A nanobody against Micavibrio aryl-sulfate sulfotransferase

The binder covers a mostly helical surface of an aryl-sulfate sulfotransferase from Micavibrio sp., where hydrophobic side chains lie among charged ones and short loops border the helices. The binding effects described here, like the structures behind them, are predicted and have not been measured.

The target sequence, possibly one domain of the protein, is: MIKRSVNIQGHATSITLEEEFWHILKAISKKTKRPIRQIVAELDEKKAPEDNLSSAIRVFVLKSVQDGSLD

The starting nanobody is: QVQLVESGGGSVQAGGSLRLSCAASGTTSRINVMGWFRQAPGKEREGVAALGTITLSTYYADSVKGRFTVSLDNAKNTVYLQMNSLKPEDTALYYCAASTGYSLKEAMAGGVDYWGQGTQVTVSA

Structure prediction before any mutation:
Amino acid sequence: MIKRSVNIQGHATSITLEEEFWHILKAISKKTKRPIRQIVAELDEKKAPEDNLSSAIRVFVLKSVQDGSLD
Amino acid sequence: QVQLVESGGGSVQAGGSLRLSCAASGTTSRINVMGWFRQAPGKEREGVAALGTITLSTYYADSVKGRFTVSLDNAKNTVYLQMNSLKPEDTALYYCAASTGYSLKEAMAGGVDYWGQGTQVTVSA
């Protein structure tokens, strides 16, 4: 588990993910040319209010791999 | 509840271009994929193009790659389909579609939560 601080709309938010998810999230960021902070901010805005942000990130990473976004 | 309203359909000669628009209204905050399907008479509805709202990643059916471009105007909650080099086989009813899931491939396989009414595109030889 790796904890990192990410700035979301002027607020530092602490996010804890397994190292494998951080690696894939970085790869998605590089391929799509979108900073990790922007990807995370969009996910936070679009998730249901009761949902956990780290869980939303993991599901997004899973679906991105299934779509072949890194191939 | 989300409403999707297509516009921009019409008739064009082969080789021509059209641009479809789809405006989304209602509770659009959880829409993560927007895209386009088409259905020709007597055929199954097929996924054409899709765009993910998180990273702006795109998906295209092989039959339209290089000719069609999907894009998004987030400020207007509007997705566009620019159709160039149109062929008679592109003639179909085109539907806007939206999904709350993250996967473009799942959405294009029919994992769609909201459908538009459709707009007709006719390409004459």

Numbering runs sequentially along each chain and follows no antibody scheme. At the outset, the binder's CDR1 lies by target K46 and A48, its CDR2 spans target T32 to F60, and its CDR3 meets target L43, V59, F60, K63 and D67. Each design makes one or more swaps in the parent sequence, the best binder so far.

The binder bearing S57F is predicted to stick to the target better than the starting sequence. In CDR2, serine only grazes target T32, whereas phenylalanine rests against I28, K31, T32 and S69. The ring probably buries surface that serine cannot reach, outweighing a lost contact between binder T55 and target I39. F57 joins the parent sequence.

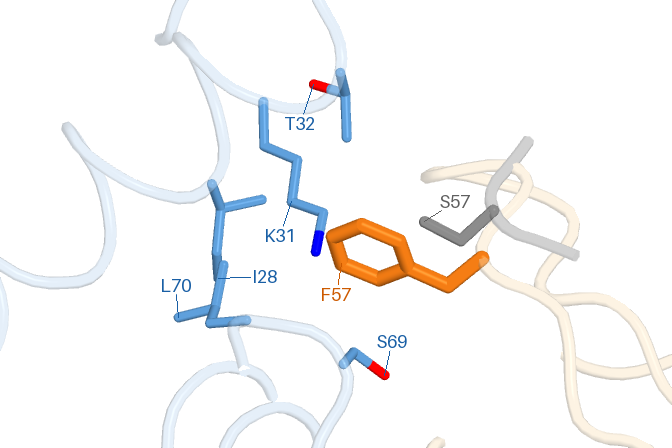
S57F beside target I28, K31, T32 and S69, with the old side chain gray, the new one orange and target residues blue. Throughout, dashed lines are the polar contacts of just the one model drawn; the text follows the consensus of the predictions, so the two can differ.

T55Q, K105N and E106Q, applied together, yield a much looser binder in the prediction. In the parent, T55 lies against target T32 and F60, K105 holds target D67, and E106 forms a salt bridge with target K63. Glutamine at 106 cannot keep that charge pair, but no reliable complex emerges and the three effects cannot be separated.

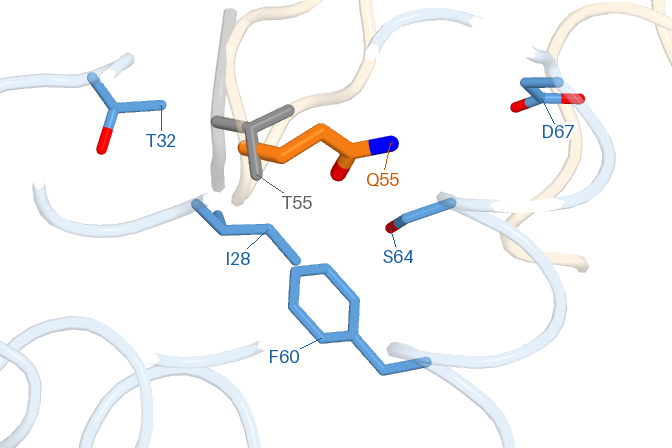
T55Q with target I28, T32 and F60.

Combining S29D, I54V and E106S sharply reduces predicted binding. The parent's I54 nestles among target I39, E42, L43 and K46, while S29 merely brushes K46. Valine could underfill that site and serine gives up the salt bridge to target K63, though without a dependable structure neither explanation can be checked.

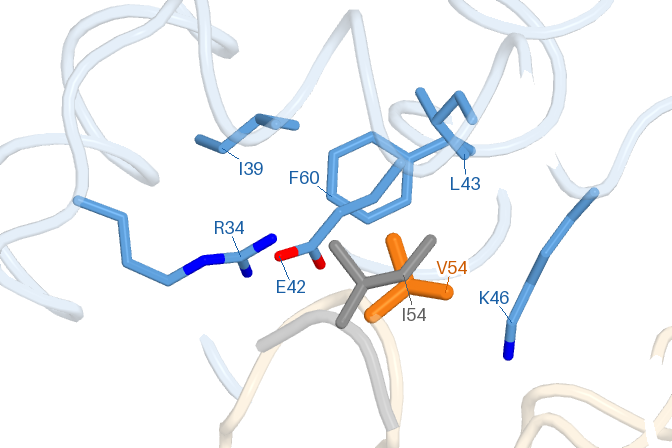
I54V among target I39, E42, L43 and K46.

For Y102E with L104I, the model gives severely impaired binding and no settled placement. In CDR3, Y102 normally covers target L43, V59, F60 and K63, and L104 meets target D67. A carboxylate seems ill suited to that largely nonpolar patch, although isoleucine's branching near the backbone may also contribute.

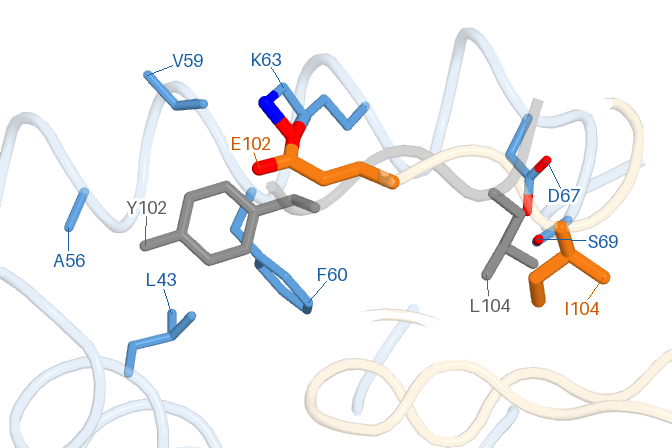
Y102E and L104I with target L43, V59, F60, K63 and D67.

The binder bearing T55Y is expected to stick far worse than the parent sequence. Threonine fits against target T32 and F60, and with tyrosine the complex cannot be modelled with confidence. This single swap suggests too little room there for a large ring.

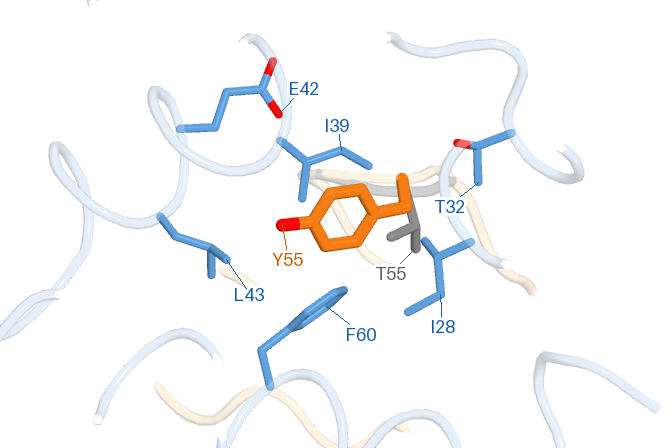
T55Y with target T32, I39 and F60.

S29W yields a binder predicted to be about equivalent to the parent sequence. In CDR1, serine skims target K46, and tryptophan skims E45, K46 and K47 without settling against them. Bulk apparently adds little at this edge, and S29 stays.

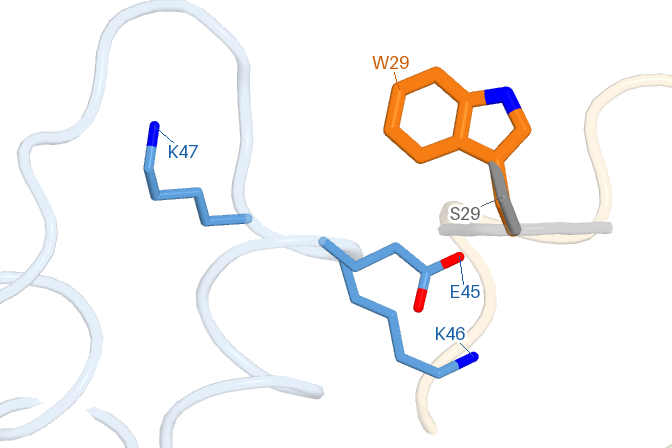
S29W near target E45, K46 and K47.

In this binder, L104Y reduces predicted binding. Tyrosine keeps leucine's contacts with target D67, and both it and binder K105 add hydrogen bonds to that residue's backbone. Across the interface, however, binder F57 loses touch with target I28. The local gains may come at the expense of the overall fit.

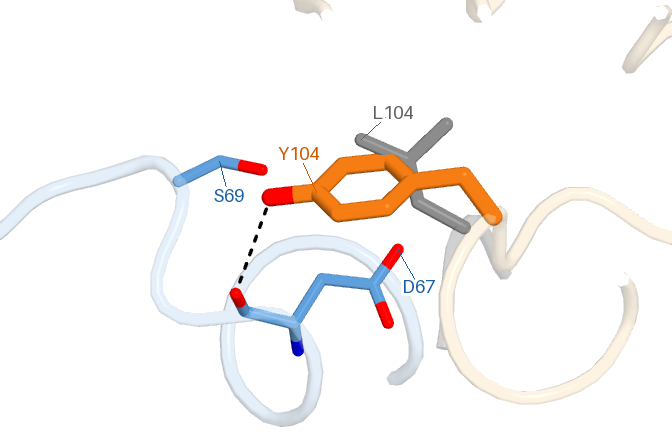
L104Y beside target D67 and S69.

The computed result for S103D is greatly impaired binding. Serine sits against target K63 and hydrogen bonds to D67, while the aspartate design has no trustworthy arrangement. Replacing a hydroxyl donor with a negative charge beside D67 probably creates repulsion that the nearby lysine cannot offset.

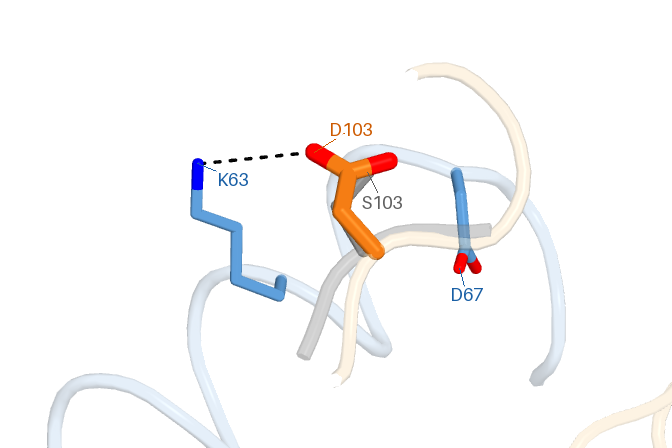
S103D with target K63 and D67.

The binder bearing F57L and Y102H is predicted to stick far worse than the parent sequence. Both swaps shrink an aromatic side chain, one resting on target I28, K31, T32 and S69, the other on L43, V59, F60 and K63. Lost nonpolar coverage is plausible, but the binder's position becomes uncertain and either swap could be responsible.

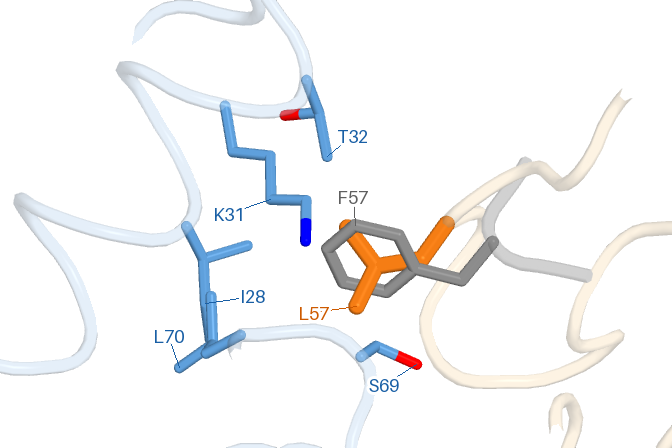
F57L with target I28, K31, T32 and S69.

K105W yields a far looser binder in the model. Lysine lies along target D67 and hydrogen bonds to it through the binder's backbone, whereas tryptophan gives no convincing complex. A rigid, neutral ring is probably a poor substitute for a flexible, positive chain beside this acid.

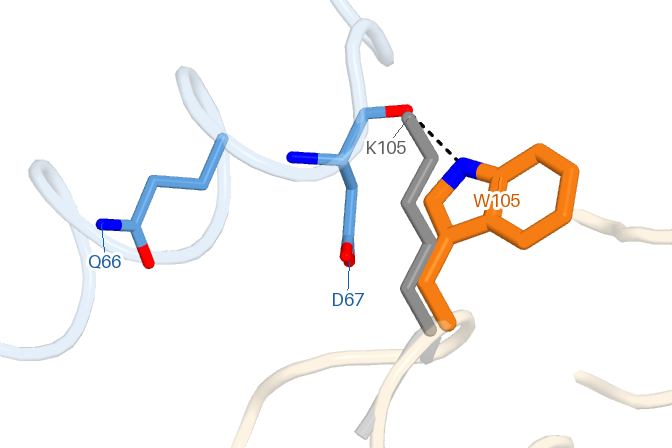
K105W near target Q66 and D67.

Together, N32Y, I54L and K105R greatly reduce predicted binding. They alter a glancing contact with target K46, the packing around target L43 and the side chain next to target D67. The new contacts cannot be established, so the loss belongs to the combination as a whole.

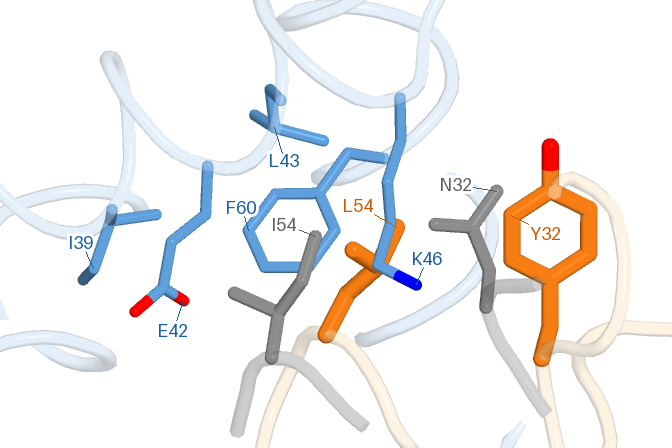
I54L and N32Y with target E42, L43, K46 and F60.

For N32K, the model gives improved binding. Asparagine in CDR1 hardly reaches target K46, but lysine lies against it and hydrogen bonds to its backbone, while binder I31 loses its own bond to K46. The longer chain presumably lets an amino group reach the backbone carbonyl despite the like charges nearby. K32 enters the parent sequence.

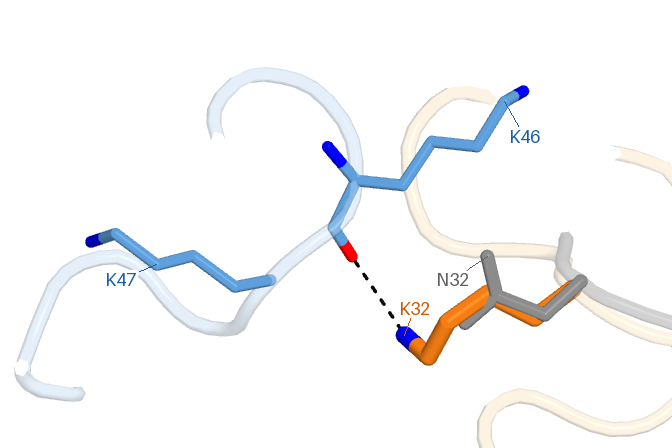
N32K beside target K46 and K47.

The binder bearing T55A, L56G and K105R is expected to stick better than the parent sequence. Alanine gives up threonine's contact with target T32, keeps F60 and adds a backbone hydrogen bond to R34. Glycine grazes R34, where leucine has no lasting contact, and arginine preserves lysine's contacts with target D67. Binder T53 also gains a hydrogen bond to target K46. Smaller side chains may let CDR2 settle closer, though no swap can be credited alone. All three are carried forward.

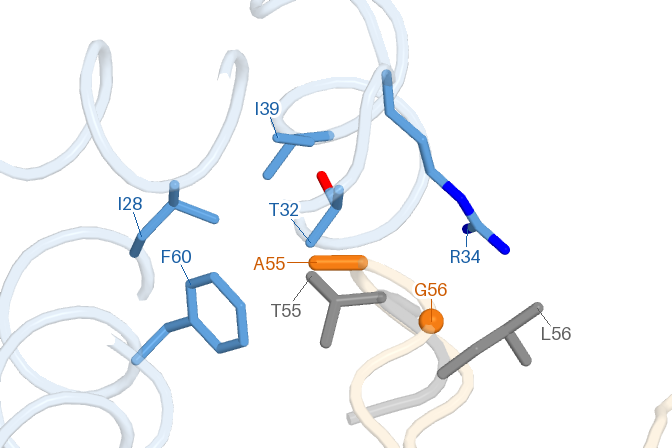
T55A and L56G with target T32, R34 and F60.

I54L, applied alone, yields a looser binder in the prediction. Leucine retains isoleucine's backbone bond to target R34 and its packing against E42, L43, K46 and F60. Binder T53 gains a backbone bond to R34, but binder A55 loses contact with F60. The different branching may nudge the loop out of its best fit.

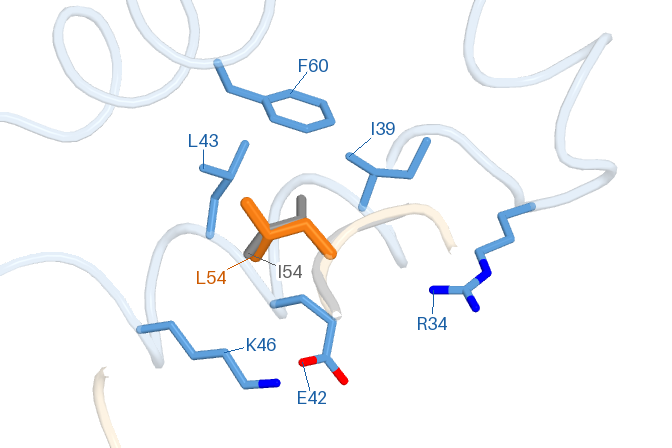
I54L among target R34, E42, L43, K46 and F60.

In this binder, Y59I with G111D boosts predicted binding. Neither position, in CDR2 and CDR3 respectively, touches the target consistently before or after, so the contacts do not explain the gain. Both swaps pass into the parent sequence.

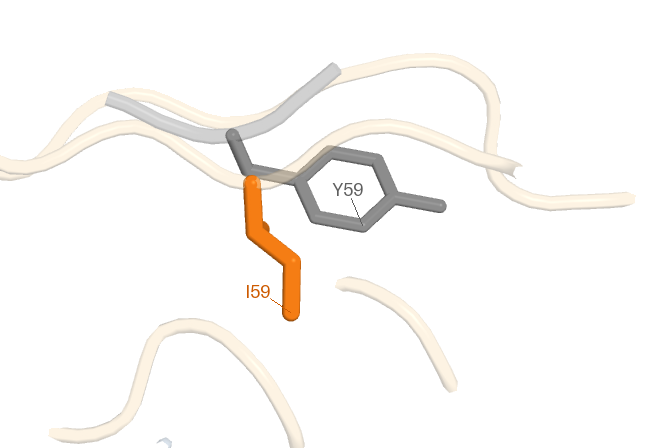
Y59I, with no target residue close enough to be drawn.

For I54L in this updated parent, the computed result is impaired binding. Leucine again keeps the same target partners as isoleucine, but this time binder A55 loses its backbone bond to target R34. The repeated disturbance next door suggests that shape matters at 54, even between isomers.

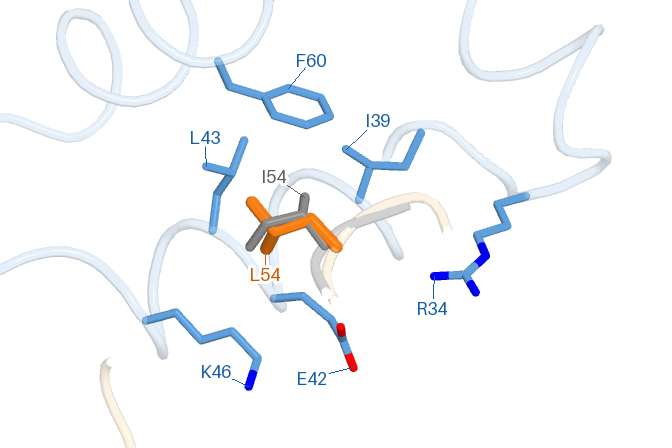
I54L in the updated parent, with target R34, E42, L43, K46 and F60.

The binder bearing T53I is predicted to stick about as well as the parent sequence. Threonine's hydrogen bond to target K46 gives way to packing on that lysine and a backbone bond to target R34. The exchange appears roughly even, and T53 stays.

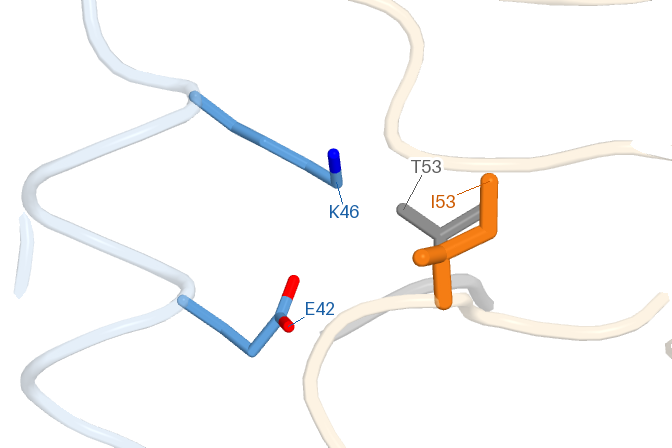
T53I beside target E42 and K46.

The best design carries N32K, T55A, L56G, S57F, Y59I, K105R and G111D. It has a confidently modelled interface and is predicted to bind far better than the starting nanobody.

Its sequence is: QVQLVESGGGSVQAGGSLRLSCAASGTTSRIKVMGWFRQAPGKEREGVAALGTIAGFTIYADSVKGRFTVSLDNAKNTVYLQMNSLKPEDTALYYCAASTGYSLREAMAGDVDYWGQGTQVTVSA

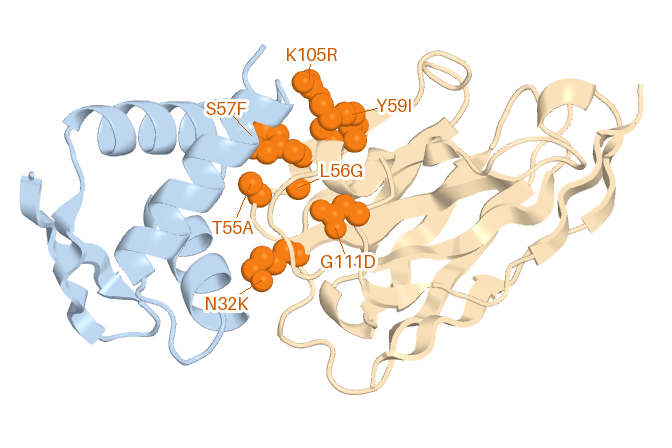
The final complex, with the target pale blue, the binder pale orange and side chains that differ from the start shown as orange spheres.

The predictions favor a binder that covers the target's nonpolar surface with closely fitted side chains and hydrogen bonds to its rim. In CDR2, that means phenylalanine at 57 over target I28, K31, T32 and S69, isoleucine at 54 against target L43 and F60, and a small residue at 55, with the backbone of both 54 and 55 bonding to target R34. Target K46 is best served by lysine at binder position 32, with either threonine or isoleucine at 53.

In CDR3, the predictions favor serine at 103, leucine at 104 and a long, basic side chain at 105 around target D67. They also support keeping Y102 on the hydrophobic patch and E106 paired with target K63, although these two are changed only alongside other swaps. The swaps to avoid are large rings at 55, 104 or 105, an acid at 103 and leucine at 54, while extra bulk at 29 brings no expected benefit.